# Fitting an antibody to a Fructobacillus acetyltransferase

The surface this antibody covers is a patch of strands, loops and a little helix, where charged side chains mingle with hydrophobic ones. It belongs to a GNAT family acetyltransferase from Fructobacillus.

Target sequence: MQFISLNQNNHDYWETIYREAFPASERIAFQELKQKAANHDQIKMVVLVDGEQNVGIAYFVDIKEKAFVLYLAVDQSIRGRGIGGQTLSALKDHYPKGIILESESTLEGADNQQQRKARYHFYLKNGFIDTKKITHNMGRDFHLLTTNLACSVADYLSSMKILGQRTSVT

Starting antibody Fv: VH: QVKLVQSGAEVKKPGASVKVSCKASGYGKRNLVAAWVRQAPGQGLEWIGEINVGDDTTNYAQKFQGRATMTADTSTSTVYMELSSLRSEDTAVYYCAREDQLRKTLDVWGQGTTVTVSS VL: DIQMTQSPSSLSASVGDRVTITCQASQDIINRLNWYQQKPGKAPKLLIYYADTLKSGVPSRFSGSGSGTDYTFTISSLQPEDIATYYCQQYLSYPWTFGGGTKVEIK

Folding the sequences together gives this model.
Amino acid sequence: MQFISLNQNNHDYWETIYREAFPASERIAFQELKQKAANHDQIKMVVLVDGEQNVGIAYFVDIKEKAFVLYLAVDQSIRGRGIGGQTLSALKDHYPKGIILESESTLEGADNQQQRKARYHFYLKNGFIDTKKITHNMGRDFHLLTTNLACSVADYLSSMKILGQRTSVT
Amino acid sequence: QVKLVQSGAEVKKPGASVKVSCKASGYGKRNLVAAWVRQAPGQGLEWIGEINVGDDTTNYAQKFQGRATMTADTSTSTVYMELSSLRSEDTAVYYCAREDQLRKTLDVWGQGTTVTVSS
Amino acid sequence: DIQMTQSPSSLSASVGDRVTITCQASQDIINRLNWYQQKPGKAPKLLIYYADTLKSGVPSRFSGSGSGTDYTFTISSLQPEDIATYYCQQYLSYPWTFGGGTKVEIK
């Protein structure tokens, strides 16, 4: 699986998958994401490619051998069940010192509680560890997950600052 | 496994042109960014330019602007570099290399193509 | 164009010696610098990217450091297989440019 930078031939694909995967109320504007990635070499905006097939998108902060992943979405038109796991495996290969991400909190009864639990367990099944830290941003609480406990809260906070996002950790 | 395989050695006269090929395997047909780098005998590395097959854009070092032309044939996963109006100082080994699009590194290199310009 | 001045142009050292190569950019390149190794008759090989980050599989005796305009490549304990020419390369802006190279030999 390869990570292909946003370009003139794939940006429509990226935007399409992005709009399909994330509700409008939760999206940073596509043009803002594009501008931030163009202005910050640590921000990576990529199409995920398996052979010649586009299989998804990612938006993340490169911290050398670590990464903080803000958006990750598999192309729902792809029927293979292993694409999500293959994507996380590819990220771990590129970032051997660890991947950091947020999964919506499973600690309260939410309308989408089953989806939150399924996503949380999907990450644990794919080698993520719950740091036991809770993050708060955009009016929501998240579990802070990582593939390597050497990834620090400072790594997370610096990544959110680069992304221009306010956050707190407890 | 990603591989770059270049065309064979060339002998040319001054004023001629040369077209070197670089065939990629293990890549999607439009996912390649290929750089061309040359090395004259006993000299250092010199970046000629690059082609992004994903959007058909090229960048050339000013020294080669107007003489170097980079193209791609996506049906064969092959990129080309053509150098015109050859001079004896164009005698060099010519490399193609893949640019990693995350890290901006030349992380996969072809074996090199020797071009000799002599009268 | 960003000029890369690499020094020394050649050096000779004994096995086990610390070897240091420097690269100076004509402007701040904000750590956008790679180091390559080229053995005789072979294509170059990436060792270090983003000034100080080792590529996976590269021996830990290799290291990079520096910032701004001044960058350093170090072999902590020279080995016989390290006989090669080493190049820095900037990727801040087009055209990408290489240093002149440093030929490393064993005494």
């Amino acid at each position: 699986m390869q990570f292909i930078s946003l370009n003139q031939n794939n940006h429509d694909y990226w935007e399409t998958i992005y709009r399909e995967a994330f509700p409008a109320s939760e999206r940073i504007a596509f043009q803002e994401l594009k501008q931030k990635a163009a202005n910050h070499d640590q921000i990576k905006m990529v199409v995920l490619v398996d052979g010649e097939q586009n299989v998804g998108i990612a938006y993340f902060v490169d911290i050398k051998e670590k990464a903080f992943v803000l958006y990750l979405a598999v192309d729902q038109s792809i029927r293979g069940r292993g694409i999500g796991g293959q994507t996380l495996s590819a990220l771990k290969d590129h970032y051997p010192k660890g991947i950091i991400l947020e999964s919506e909190s499973t600690l309260e009864g939410a309308d989408n509680q089953q989806q939150r639990k399924a996503r949380y367990h999907f990450y644990l099944k794919n080698g993520f560890i719950d740091t036991k830290k809770i993050t708060h941003n955009m009016g929501r609480d998240f579990h802070l997950l990582t593939t390597n406990l050497a990834c620090s809260v400072a790594d997370y906070l610096s990544s959110m600052k680069i992304l221009g996002q306010r956050t707190s950790v407890t | 496994q990603v591989k770059l395989v270049q065309s064979g050695a060339e002998v040319k006269k001054p004023g001629a042109s040369v077209k070197v090929s670089c065939k990629a395997s293990g890549y999607g047909k439009r996912n390649l960014v290929a750089a061309w780098v040359r090395q004259a005998p006993g000299q250092g590395l010199e970046w000629i330019g690059e082609i992004n097959v994903g959007d058909d854009t090229t960048n050339y070092a000013q020294k080669f602007q107007g003489r170097a032309t980079m193209t791609a044939d996506t049906s064969t996963s092959t990129v080309y570099m053509e150098l015109s109006s050859l001079r004896s100082e164009d005698t060099a080994v010519y490399y193609c290399a893949r640019e990693d699009q995350l890290r901006k590194t030349l992380d996969v290199w072809g074996q090199g193509t020797t071009v000799t310009v002599s009268s | 164009d960003i000029q890369m001045t690499q020094s020394p142009s050649s050096l000779s050292a004994s096995v086990g010696d610390r070897v240091t190569i420097t690269c100076q950019a004509s402007q701040d390149i904000i750590n956008r610098l790679n180091w390559y190794q080229q053995k005789p008759g072979k294509a170059p090989k990436l060792l270090i990217y983003y000034a100080d980050t080792l590529k996976s599989g590269v021996p830990s005796r290799f290291s990079g450091s520096g910032s701004g305009t001044d960058y350093t490549f170090t072999i902590s304990s020279l080995q016989p297989e390290d006989i090669a020419t080493y190049y820095c390369q900037q990727y801040l802006s087009y055209p990408w440019t290489f240093g002149g190279g440093t030929k490393v030999e064993i005494k």

Numbering runs sequentially along each chain, and antibody residues are marked heavy or light. All structures and binding outcomes here are computed, and none has been measured.

## 1. Heavy Gly54

How does serine in place of heavy Gly54 affect recognition of the target? Predicted recognition suffers, so the starting design remains the running best.

The mutation adds a small polar side chain to CDR-H2. Neither design can be placed reliably on the target, so contacts cannot explain the decline.

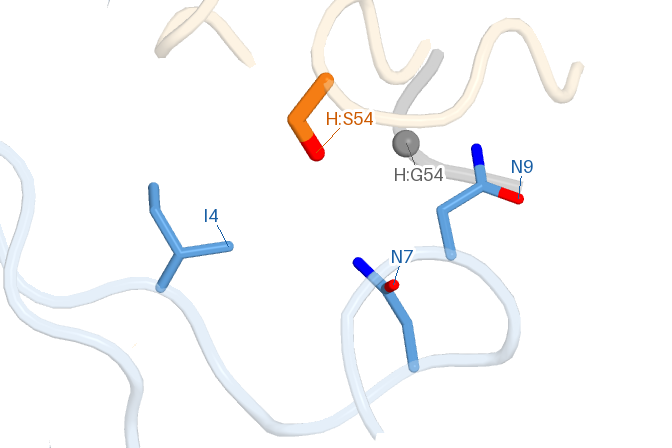
Serine (orange) in place of heavy Gly54 (gray), with target Ile4, Asn7 and Asn9 in blue. Dashes in these pictures mark polar contacts in a single prediction; the text goes by what most predictions agree on, which may be fewer bonds.

## 2. Heavy Arg30

Does serine in place of heavy Arg30 improve binding? Yes, in the prediction, and this variant becomes the running best.

The antibody now has a credible position on the target, with this CDR-H1 serine hydrogen bonding to target Glu52 through both backbone and side chain. A short hydroxyl side chain may fit where the long arginine does not, despite arginine's complementary charge.

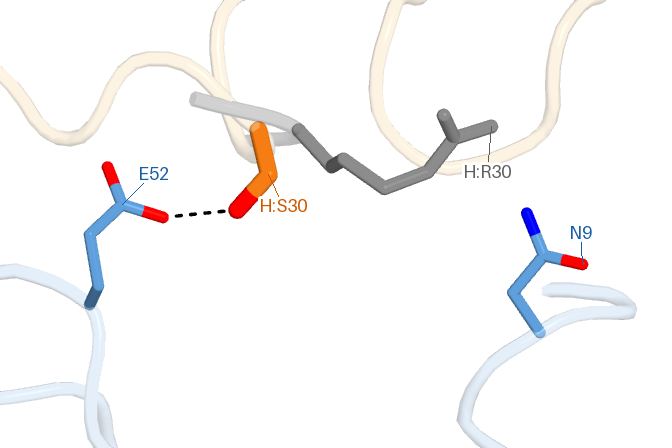
Serine in place of heavy Arg30, with target Asn9 and Glu52.

## 3. Heavy Ser30 and Arg103

Is a variant with lysine in place of heavy Ser30 and leucine in place of heavy Arg103 worth pursuing? No, it is predicted to bind far worse and is dropped.

In the running best, heavy Ser30 bonds to target Glu52, while heavy Arg103 in CDR-H3 forms a salt bridge with target Asp62 and a hydrogen bond to the backbone of target His94. The variant has no dependable placement. Lysine restores a long cation to CDR-H1, and leucine cannot make arginine's polar contacts, so either could be responsible.

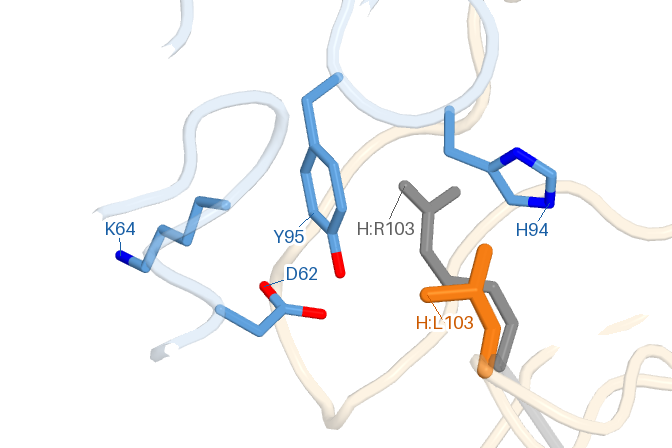
Leucine in place of heavy Arg103, with target Asp62, Lys64, His94 and Tyr95.

## 4. Heavy Asp55

Would you expect leucine in place of heavy Asp55 to strengthen, weaken or preserve binding? It weakens it greatly, by this estimate, and aspartate stays.

This CDR-H2 aspartate rests against target Asn7, whereas with leucine no convincing complex emerges. A bulky, branched hydrocarbon may be a poor match for this polar target loop.

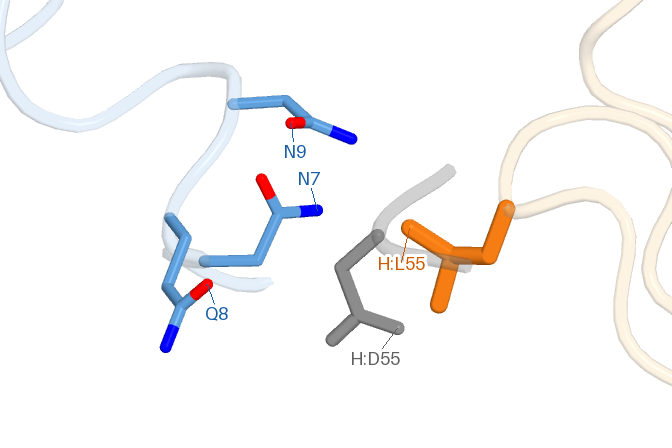
Leucine in place of heavy Asp55, with target Asn7, Gln8 and Asn9.

## 5. Heavy Gln101 and Lys104

What happens to recognition with asparagine in place of both heavy Gln101 and heavy Lys104? Modelled recognition suffers badly, and neither CDR-H3 mutation is kept.

Heavy Gln101 lies against target Ile4 and hydrogen bonds with target Ser5, which heavy Lys104 only grazes. The variant's position is uncertain. Asparagine, a carbon shorter than glutamine, may fail to reach the target backbone, though losing the lysine could also matter.

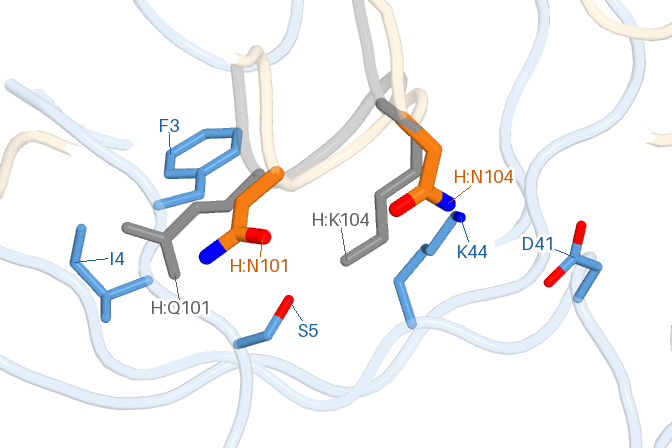
Asparagine in place of heavy Gln101 and Lys104, with target Phe3, Ile4, Ser5, Asp41 and Lys44.

## 6. Heavy Arg103 and light Asn31

Does lysine in place of heavy Arg103, together with aspartate in place of light Asn31, improve binding? Yes, the predicted gain is large, and both enter the running best.

Lysine keeps the salt bridge to target Asp62 and bonds to the backbone of target Lys64 instead of target His94. Light position 31, in CDR-L1, makes no consistent contact before or after. Meanwhile, heavy Ser30 and Gln101 lose the bonds from their backbones to target Glu52 and Ser5, respectively. These contacts do not explain so large a gain, and neither mutation can be credited alone.

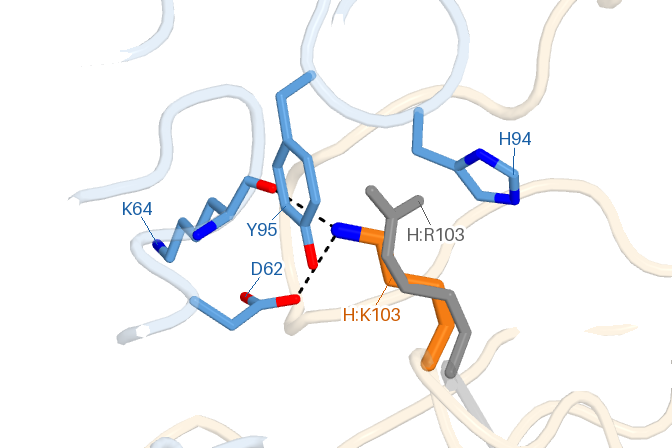
Lysine in place of heavy Arg103, with target Asp62, Lys64, His94 and Tyr95.

## 7. Heavy Leu102

Is phenylalanine in place of heavy Leu102 worth pursuing? No, computed binding is far worse, so leucine stays.

This CDR-H3 leucine nestles among target Phe3, Lys44, Phe60 and His94, and its backbone hydrogen bonds to that lysine. With phenylalanine, the antibody has no well-defined placement. Both side chains are hydrophobic, which suggests that the rigid ring is the wrong size or shape for the space.

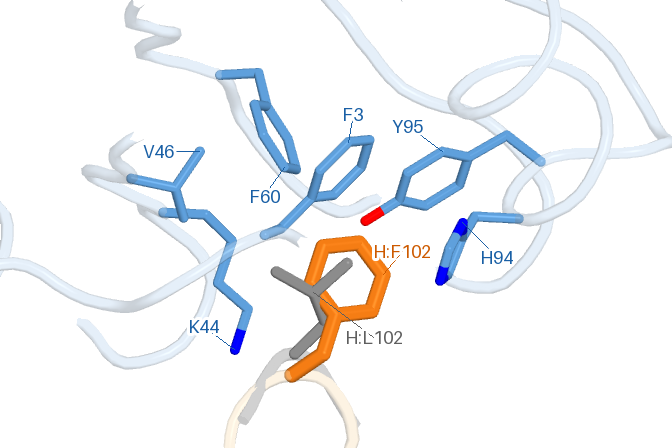
Phenylalanine in place of heavy Leu102, with target Phe3, Lys44, Phe60 and His94.

## 8. Heavy Gly28

Will tyrosine in place of heavy Gly28 strengthen, weaken or preserve binding? It roughly preserves it, by this estimate, and the running best keeps glycine.

Glycine in CDR-H1 only brushes target Gln2, Gly51 and Glu52, while tyrosine settles against them. There appears to be room for a ring, but fuller contact brings no clear benefit.

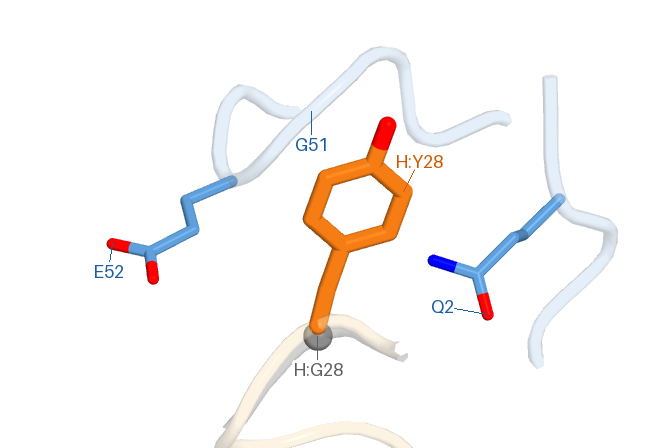
Tyrosine in place of heavy Gly28, with target Gln2, Gly51 and Glu52.

## 9. Light Thr53

How does recognition respond to valine in place of light Thr53? Predicted recognition improves, and valine joins the running best.

Threonine in CDR-L2 sits against target Glu65. Valine, with a methyl replacing the hydroxyl, also contacts target Lys64, and light Asp31 gains a salt bridge to that lysine. Valine may cradle the hydrocarbon stems of these charged residues, helping to position the lysine.

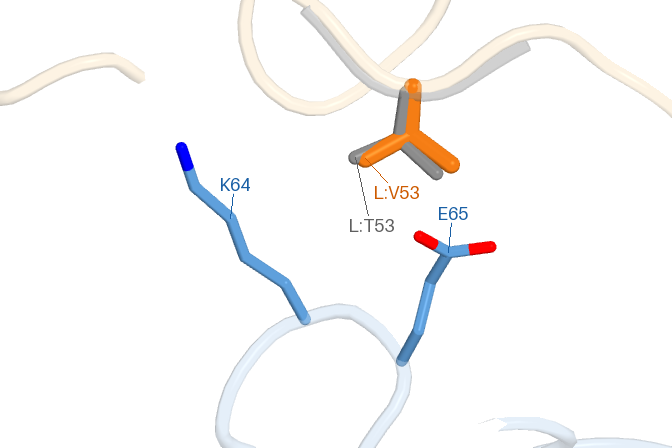
Valine in place of light Thr53, with target Lys64 and Glu65.

## 10. Heavy Asn52 and light Asp31

Does arginine in place of heavy Asn52, with leucine in place of light Asp31, improve binding? No, the pair makes predicted binding worse and is discarded.

Heavy Asn52 in CDR-H2 skims target Asn7, while arginine finds no lasting partner. Leucine gives up the salt bridge to target Lys64. Heavy Tyr27 and Asp55 also lose their bonds to the backbones of target Met1 and Gln8, respectively. The missing charge pair is a plausible cause, but this variant does not isolate it.

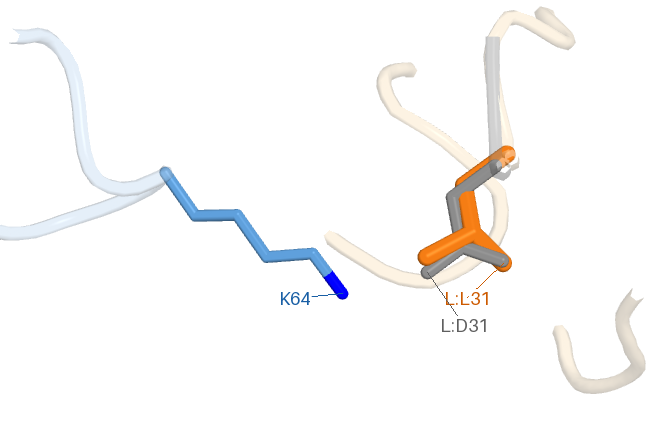
Leucine in place of light Asp31, with target Lys64.

## 11. Light Lys55

Is glutamate in place of light Lys55 worth pursuing? Not for binding, which is predicted to be about the same, so lysine stays.

Neither residue at this CDR-L2 position consistently engages the target. The salt bridge between heavy Lys103 and target Asp62 disappears without evident cost, a caution against treating it as indispensable.

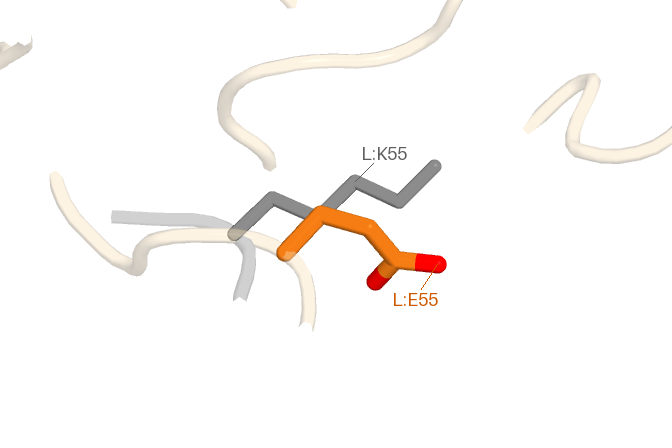
Glutamate in place of light Lys55, with no target residue near enough to draw.

## 12. Heavy Tyr27 and light Val53

Would valine in place of heavy Tyr27, with asparagine in place of light Val53, strengthen, weaken or preserve binding? The pair weakens it, by this estimate, and the running best stands.

Heavy Tyr27 in CDR-H1 lies along target Met1 and Gln2 and bonds to the methionine's backbone, whereas valine scarcely reaches the glutamine. Light Asn53 hydrogen bonds to target Glu65 but no longer leans on target Lys64. A new backbone bond from heavy Gly26 to target Gln2 and new packing of heavy Gln101 against target Ser5 apparently fail to compensate. Either mutation could account for the decline.

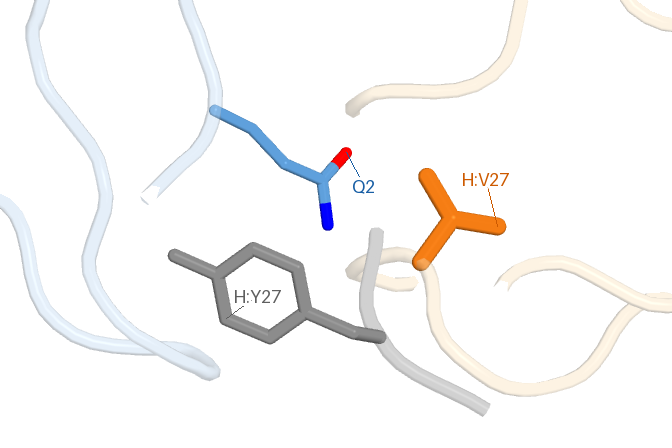
Valine in place of heavy Tyr27, with target Gln2 and the old antibody overlaid on the new pose.

## 13. Heavy Gly28 and Asp100

What does threonine in place of both heavy Gly28 and heavy Asp100 do to recognition? Modelled recognition looks essentially the same, and neither is carried forward.

Heavy position 28 trades a glancing contact with target Gln2 for a closer one with target Glu52. Heavy position 100, in CDR-H3, has no regular partner on the target either way. Heavy Tyr27 loses its bond to the target Met1 backbone, which suggests that this bond is dispensable.

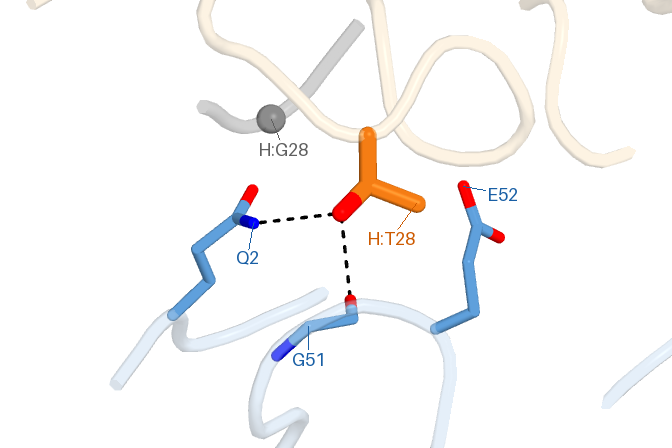
Threonine in place of heavy Gly28, with target Gln2, Gly51 and Glu52.

## 14. Heavy Asp55

Does proline in place of heavy Asp55 improve binding? No, it is predicted to be roughly neutral, and aspartate remains.

Aspartate now touches target Asn7 and Gln8 and bonds to the glutamine's backbone. Proline keeps only the contact with target Asn7. Neither the charge nor the bond seems essential, so leucine's earlier failure more likely reflects its size or shape.

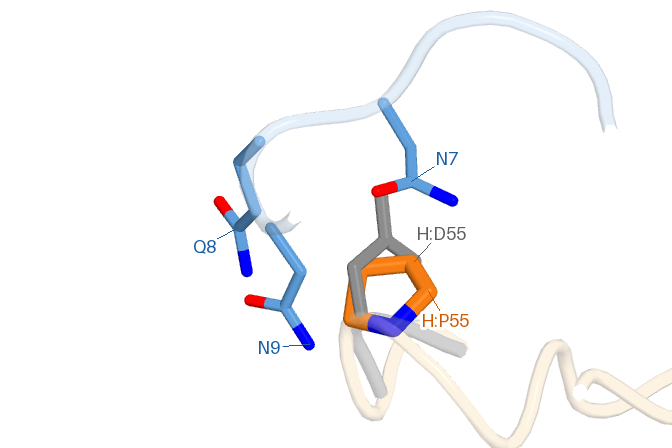
Proline in place of heavy Asp55, with target Asn7, Gln8 and Asn9.

## What this target wants

The best design overall carries heavy Ser30, heavy Lys103, light Asp31 and light Val53. It is predicted to bind far better than the start, through a confidently modelled interface.

Final antibody Fv: VH: QVKLVQSGAEVKKPGASVKVSCKASGYGKSNLVAAWVRQAPGQGLEWIGEINVGDDTTNYAQKFQGRATMTADTSTSTVYMELSSLRSEDTAVYYCAREDQLKKTLDVWGQGTTVTVSS VL: DIQMTQSPSSLSASVGDRVTITCQASQDIIDRLNWYQQKPGKAPKLLIYYADVLKSGVPSRFSGSGSGTDYTFTISSLQPEDIATYYCQQYLSYPWTFGGGTKVEIK

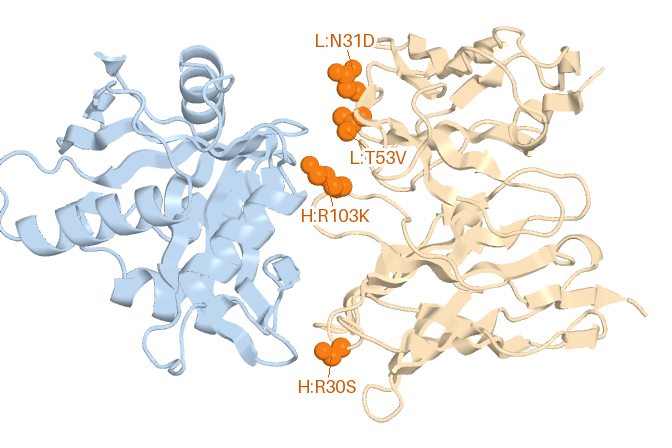
The whole final complex, with the target pale blue, the antibody pale orange and the side chains that differ from the start as orange spheres.

In CDR-H3, the predictions favor leucine at heavy 102, set among target Phe3, Phe60 and His94. On the evidence of paired mutations, they also favor glutamine at heavy 101, reaching the target Ser5 backbone, and lysine at heavy 103, near target Asp62. In CDR-H1, they favor a small hydrogen bonding residue at heavy 30, facing target Glu52, and possibly an aromatic ring at heavy 27.

On the light chain, the favored arrangement surrounds target Lys64 with hydrophobic Val53 and acidic Asp31. Light Tyr50 and Asp52 also engage that lysine, and light Arg32 pairs with target Asp41, though these positions are untested.

The mutations tried at heavy 28, heavy 100 and light 55 offer little. The predictions argue against serine at heavy 54, leucine at heavy 55 and phenylalanine at heavy 102, and more tentatively against long cations at heavy 30.